Mutating a nanobody against a PilZ domain-containing protein

The target is a PilZ domain-containing protein from Pseudoduganella: MPEPISDQRRAHVRRLLKVEASLSDNASPHVWRAQLIDIARMGVGFVTSEVLPEEGHFVLDFRFPDSDIHDKVEIVIVYRRAIGTEGRYHYGARIHAMTQDCVDRIVEYVTRAEPHNGQLR

The starting nanobody, numbered sequentially along its chain, is: EVQLVESGGGLVQAGGSLRLSCAASGFTVSDEFMYWYRQAPGKEREWVAAIFSDGDTYYADSVKGRFTISRDNSKNTVYLQMNSLKPEDTAVYYCNVFLADDDYEGTDYWGQGTQVTVSS

The predicted pose of the binder on its target:
């Protein structure tokens, strides 16, 4: 039986991940700075003061806490919301491409987070 | 079923205070990005404040320093404390959440709104 649309939204775990990241566009030498907010197997949320171009793919470069590995993932912006008059934006992006090793690191990271509410027994 | 129910609106004199509540069901407010918007008659809906899942808060310049967004996770409720109210704050105030899958595709949900009227 298919679940209601709202319940299916959480088939994959999303976990807070507050790290600095950089974004680049293969069509431009410009690099944007961003603060990651959360990550899941197929997507990432971040905040930046930059208005990102809506064309092309972006490459997001970040590191998990306590890791020396730079993970680089290709993303497509799917959500943007202004959250201040100083040009601050919250972006949500779908991960379009990444290596299998990166998939494995993301999955490990998000599946080790435990909610602190009582739903976990 | 996702539901947002605002309350706490009313008539208040300029300079006064009100506290709006947004009781949420069908999702956990602390896992999401929660927003307050407002819409005055004949105007576009405008963003007012946000509280993110990490607890960070953001405000429109027009309300910064006067409004405070907060949440009580045990009650699954978001608040908007409005101080030093001005007639320009008169609007219907809406609670909003964007609920997304792990690829950030998703849907906005809105409450019914609560009327705030500031007289002077």
């Amino acid at each position: 039986m298919p679940e209601p649309i709202s319940d299916q939204r959480r088939a994959h775990v999303r976990r807070l991940l507050k790290v600095e990241a950089s974004l680049s566009d293969n069509a431009s030498p410009h690099v944007w700075r961003a603060q990651l907010i959360d990550i899941a197997r197929m997507g990432v949320g971040f905040v930046t003061s930059e208005v990102l171009p809506e064309e092309g793919h972006f490459v997001l470069d970040f590191r998990f806490p306590d890791s020396d590995i730079h993970d680089k993932v290709e993303i497509v912006i799917v959500y943007r919301r202004a959250i201040g008059t100083e040009g601050r934006y919250h972006y949500g992006a779908r991960i379009h491409a990444m290596t299998q090793d990166c998939v494995d690191r993301i999955v490990e990271y998000v599946t080790r987070a435990e909610p602190h509410n009582g739903q976990l027994r | 079923e996702v539901q947002l129910v605002e309350s706490g609106g009313g008539l208040v004199q300029a300079g006064g205070s009100l506290r709006l509540s947004c009781a949420a069901s069908g999702f956990t407010v602390s896992d999401e990005f929660m927003y307050w918007y407002r819409q005055a008659p004949g105007k576009e809906r405008e963003w007012v404040a946000a509280i993110f899942s990490d607890g960070d808060t953001y405000y429109a310049d027009s309300v910064k320093g006067r409004f405070t967004i907060s949440r009580d996770n045990s009650k699954n409720t978001v608040y908007l404390q409005m101080n030093s109210l001005k007639p320009e704050d008169t609007a219907v105030y809406y609670c909003n959440v964007f609920l997304a899958d792990d690829d950030y595709e998703g849907t906005d949900y809105w409450g019914q709104g609560t009327q705030v009227t500031v007289s002077s």

All structures and binding changes here are computed by a predictive model, not measured.

1. True or false: G106→P, in the binder's CDR3, changes binding very little. Prediction: false; binding deteriorates sharply. G106 has no stable contact with the target, yet with proline there the binder cannot be placed reliably. Proline restricts the backbone, so this version of the loop may need the freedom that glycine allows. The starting design remains the parent sequence.

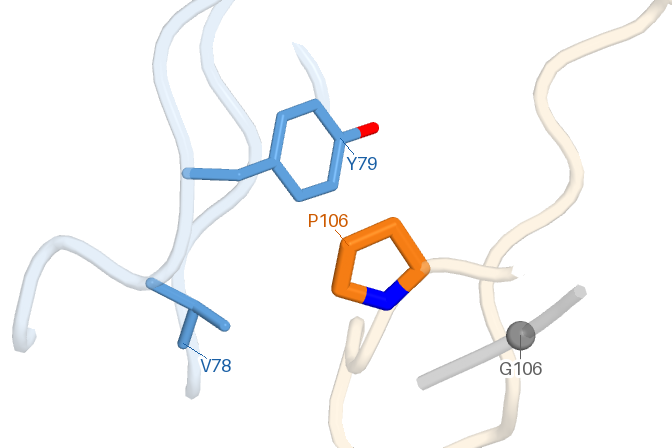
G106→P near target V78 and Y79, with the old side chain gray, the new one orange and target residues blue. Throughout, dashed lines are the polar contacts of just the one model drawn; the text follows the consensus of the predictions, so the two can differ.

2. How do F52→L in CDR2 and A100→P in CDR3 together alter the interaction? Prediction: it is greatly enhanced. L52 keeps the contact with target I83 but gives up H90. Where A100 only grazed target R14, P100 rests against both R14 and Y79. The binder shifts, its F33 gaining target V47 and I83 while its Y35 loses a hydrogen bond to Y79. Better nonpolar packing may explain the gain, though this round cannot divide the credit. Both mutations enter the parent sequence.

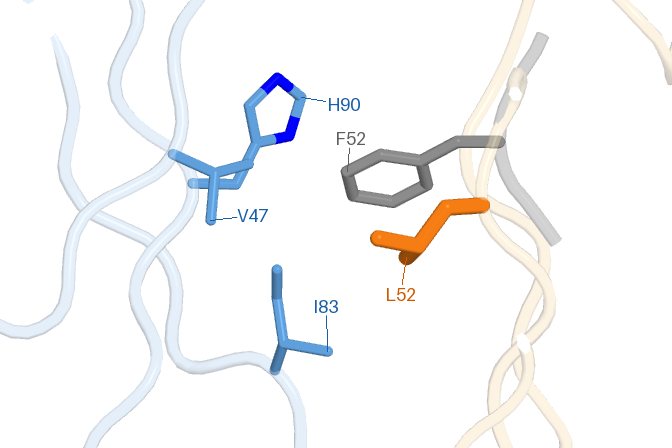
F52→L with target V47, I83 and H90.

3. What would S53→Y in CDR2, paired with D108→I in CDR3, do to the interaction? Prediction: it would weaken it. Y53 lies against target K18 and I37, a surface that serine hardly reached, but I108 forfeits the salt bridge to target R81. The lost charge pair may outweigh the added packing, although either mutation could be responsible. Neither is kept.

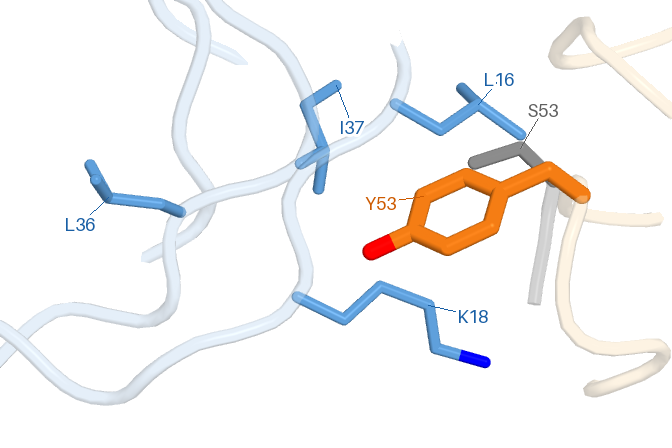
S53→Y with target L16, K18, L36 and I37.

4. Would the G106→L variant be preferred over the parent sequence for engaging the target? Prediction: no, the parent binds far better. Leucine makes fuller contact with target Y79 than glycine did, but binder F98 loses Y79 and binder F33 loses I83. The bulky side chain seems to gain its contact at the expense of existing ones.

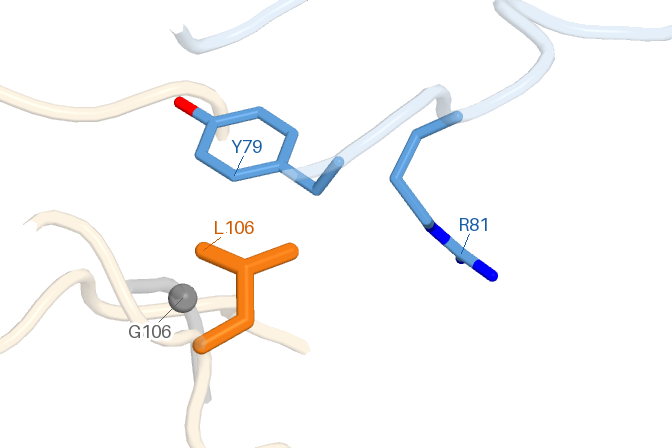
G106→L with target Y79 and R81.

5. Could you say whether the binder attaches better after F33→L in CDR1? Prediction: no, it attaches much less well. The phenylalanine ring spans target I37, V47, I83 and H90, whereas leucine reaches only H90, and the binder repositions. This largely hydrophobic patch appears to need a broad, flat side chain.

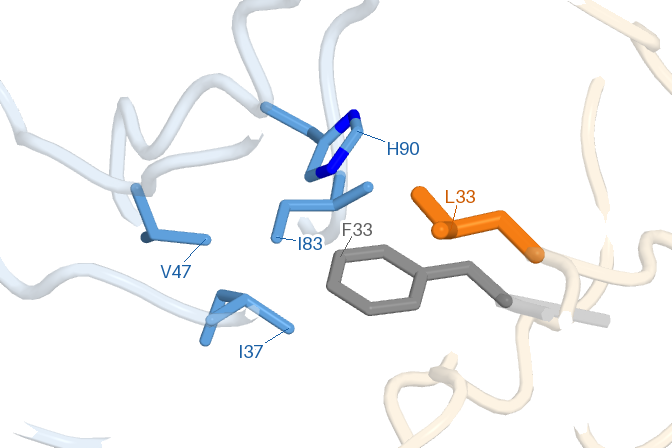
F33→L with target I37, V47, I83 and H90.

6. True or false: D101→N with Y104→D, both in CDR3, makes little difference to binding. Prediction: false; binding deteriorates severely. D101 has no lasting target contact, but Y104 nestles against target R14, G43, V44 and G92 and hydrogen-bonds to D38. The variant yields no trustworthy pose. Replacing that ring with a negative charge near D38 is a plausible cause, though D101→N may contribute.

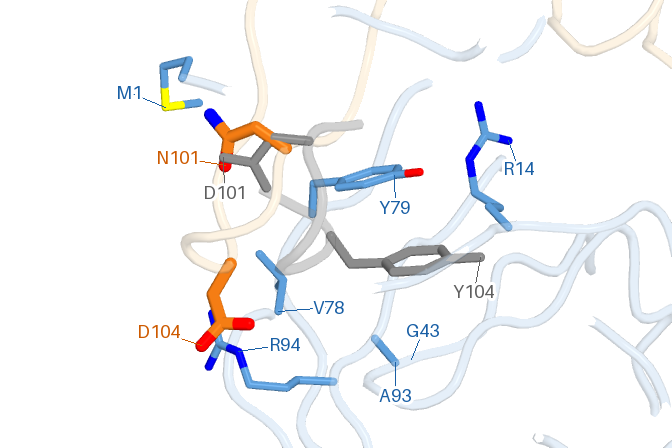
Y104→D and D101→N laid onto the parent's pose, with target M1, R14, G43, V78, Y79, A93 and R94.

7. How does D101→M alter the interaction between binder and target? Prediction: it is greatly diminished. Neither side chain holds on to the target, so direct contacts do not explain this. The binder does move, taking its F33 off target I37, V47 and I83. Perhaps aspartate helps set the shape of CDR3.

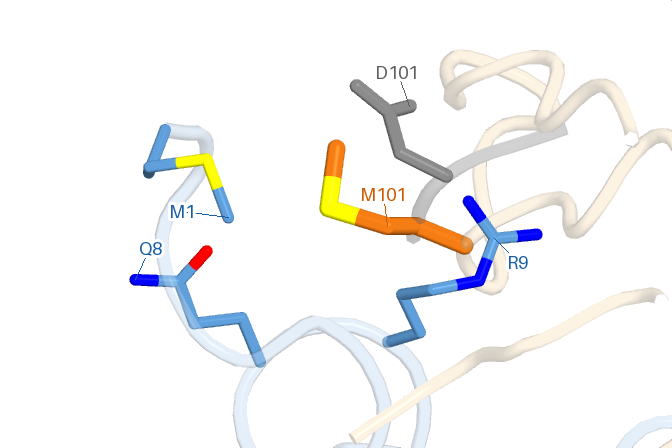
D101→M with target M1, Q8 and R9.

8. How would P100→E change the interaction? Prediction: it would weaken it considerably. Proline lay against target R14 and Y79; glutamate forms a salt bridge with R14, a hydrogen bond to Y79 and a backbone hydrogen bond to R9. However, the pose changes, binder E32 loses its own bridge to R14, and binder F33 leaves V47 and I83. The new polar contacts apparently fail to repay what they displace.

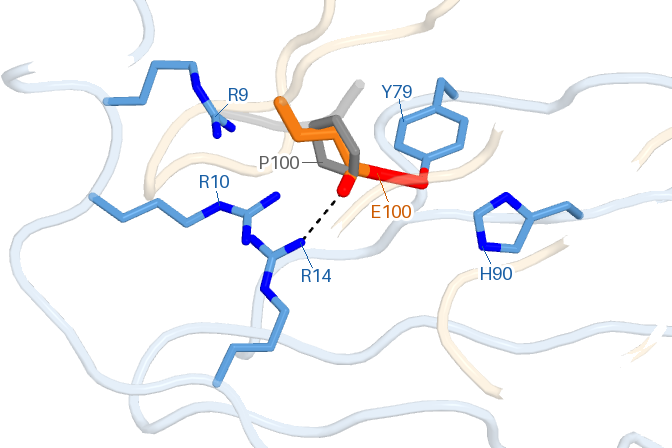
P100→E with target R9, R10, R14, Y79 and H90.

9. Would the F33→I variant be preferred over the parent sequence? Prediction: no, the parent binds much better. Isoleucine retains target I37 and H90 but misses V47 and I83, as leucine did. With both aliphatic replacements falling short, hydrophobicity alone seems insufficient without the reach of the ring.

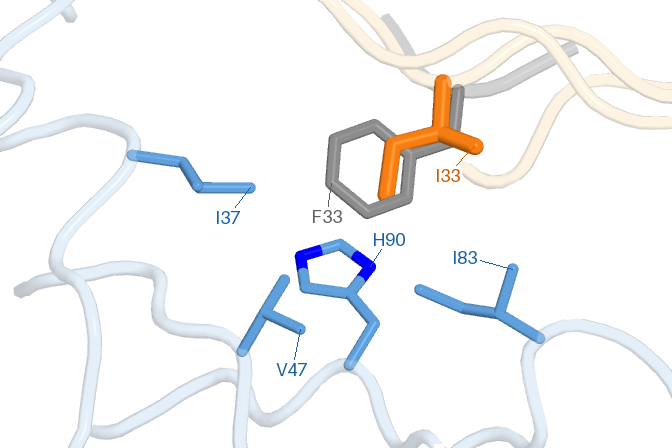
F33→I with target I37, V47, I83 and H90.

10. After D103→E in CDR3, does the binder attach better than before? Prediction: no, it attaches far less well. D103 makes a backbone hydrogen bond to target R94, while E103 instead leans on M42 and R94. The binder settles differently, pulling its F33 from target V47 and I83 and breaking the salt bridge between its K64 and target E86. Since the charge is unchanged, that rearrangement is the likelier cost.

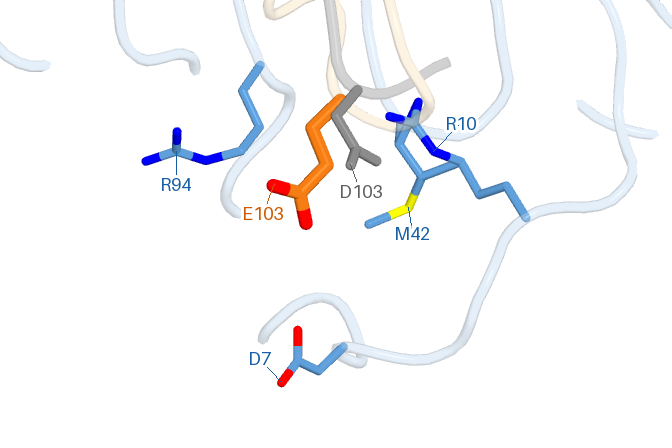
D103→E with target D7, R10, M42 and R94.

11. True or false: compared with the parent sequence, Y104→F changes binding very little. Prediction: false; binding deteriorates greatly. Phenylalanine keeps the ring that sat against target R14, G43, V44 and G92, yet no dependable pose emerges. Only the hydroxyl is missing, which suggests that its hydrogen bond to target D38 helps anchor CDR3.

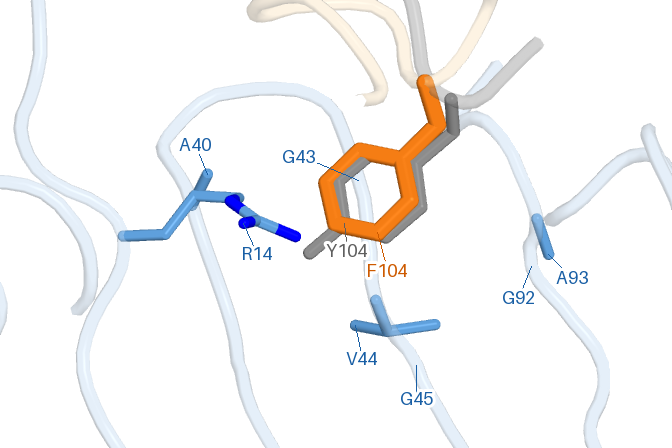
Y104→F with target R14, A40, G43, V44, G45, G92 and A93.

12. What effect does F98→A in CDR3 have on the interaction? Prediction: it is sharply diminished. F98 presses against target Y79 and R81, and with alanine the binder's placement becomes uncertain. A methyl group is probably too small to cover the tyrosine ring and the long arginine side chain.

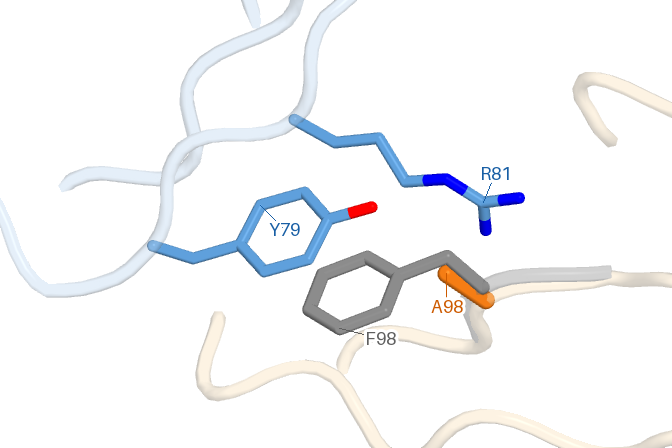
F98→A with target Y79 and R81.

13. How would Y35→D, in CDR1, change the interaction? Prediction: it would weaken it substantially. Tyrosine rests on target I83, whereas aspartate merely brushes R81. Binder E32 also trades its salt bridge with target R14 for bridges to R9 and R10, coming near the similarly charged D7. A short, charged side chain is probably a poor substitute for a ring beside the nonpolar I83.

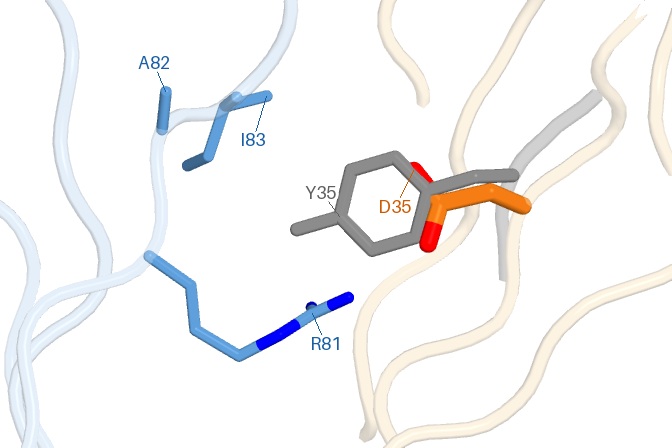
Y35→D with target R81, A82 and I83.

14. Would G106→P, now made alongside L52 and P100, be preferred over the parent sequence? Prediction: yes, it binds better. Proline sits against target Y79, which glycine only skimmed, and binder framework residue Y37 gains a hydrogen bond to target R81. Leucine made these gains too, but proline preserves the packing of binder F33 and F98. The contrast with round 1 suggests that the pose reached in round 2 accommodates a stiffer loop. P106 joins the parent sequence.

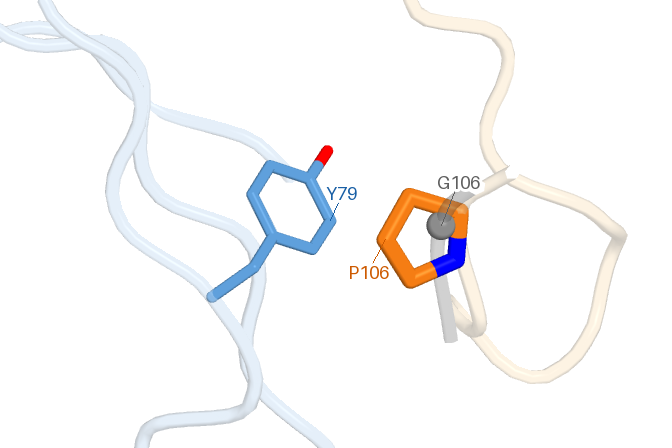
G106→P with target Y79.

15. Could you say whether the binder attaches better after F98→L and D103→L? Prediction: no, about as before. L98 covers target Y79 and R81 as phenylalanine did, and L103 keeps the backbone hydrogen bond to target R94 while adding contact with M42. Position 98 may need bulk more than aromaticity, and position 103 its backbone bond more than its charge, though opposing effects could also cancel. The parent sequence is retained.

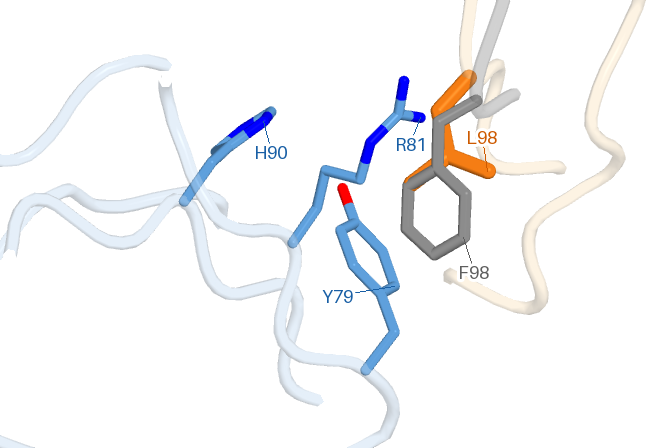
F98→L with target Y79, R81 and H90.

16. True or false: P100→A together with P106→G changes binding very little. Prediction: false; binding deteriorates steeply. A100 keeps a backbone hydrogen bond to target R14 but loses the packing against R14 and Y79, and G106 lets go of Y79 too. L52 is still present, so it cannot sustain the predicted gains alone. Both prolines stay.

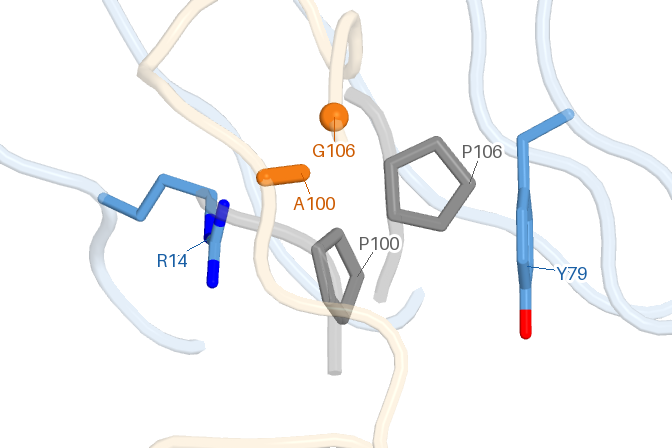
P100→A and P106→G with target R14 and Y79.

17. How do F33→H in CDR1 and E105→G in CDR3 alter the interaction? Prediction: it is greatly diminished. In the parent, F33 covers target I37, V47, I83 and H90, and E105 forms a salt bridge with target R94; the variant has no convincing bound arrangement. Histidine is more polar than phenylalanine and glycine cannot pair with a charge, so either or both may be responsible. Neither is kept.

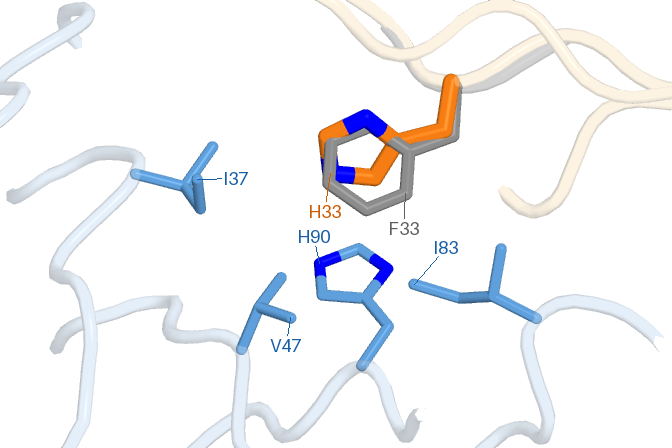
F33→H laid onto the parent's pose, with target I37, V47, I83 and H90.

The best design comes from round 14, carries F52→L, A100→P and G106→P, and is predicted to bind far better than the starting nanobody: EVQLVESGGGLVQAGGSLRLSCAASGFTVSDEFMYWYRQAPGKEREWVAAILSDGDTYYADSVKGRFTISRDNSKNTVYLQMNSLKPEDTAVYYCNVFLPDDDYEPTDYWGQGTQVTVSS

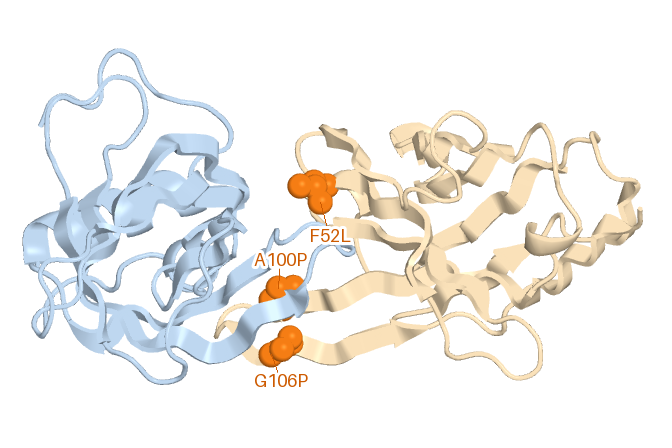
The final complex, with the target pale blue, the binder pale orange and side chains that differ from the start as orange spheres.

What, then, does this target want from a binder? The predictions favor two aromatic anchors. One is phenylalanine at 33, spanning target I37, V47, I83 and H90, with binder Y35 and L52 also against I83. The other is tyrosine at 104, hydrogen-bonding to target D38 and the backbone of I39. Around target Y79, they favor a large hydrophobic residue at 98 and prolines at 100 and 106, with P106 helping only once L52 and P100 are present.

The favored design also pairs charges: binder E32, D54, E105 and D108 meet target R14, K18, R94 and R81, respectively, and binder K64 meets target E86, though none of these pairs is tested alone. The predictions argue against smaller side chains at 33, loss of the hydroxyl at 104, alanine at 98, leucine at 106, methionine in place of D101, aspartate at 35, and glutamate at 100 or 103. Above all, they disfavor new contacts that come at the price of pulling F33 away from its hydrophobic patch.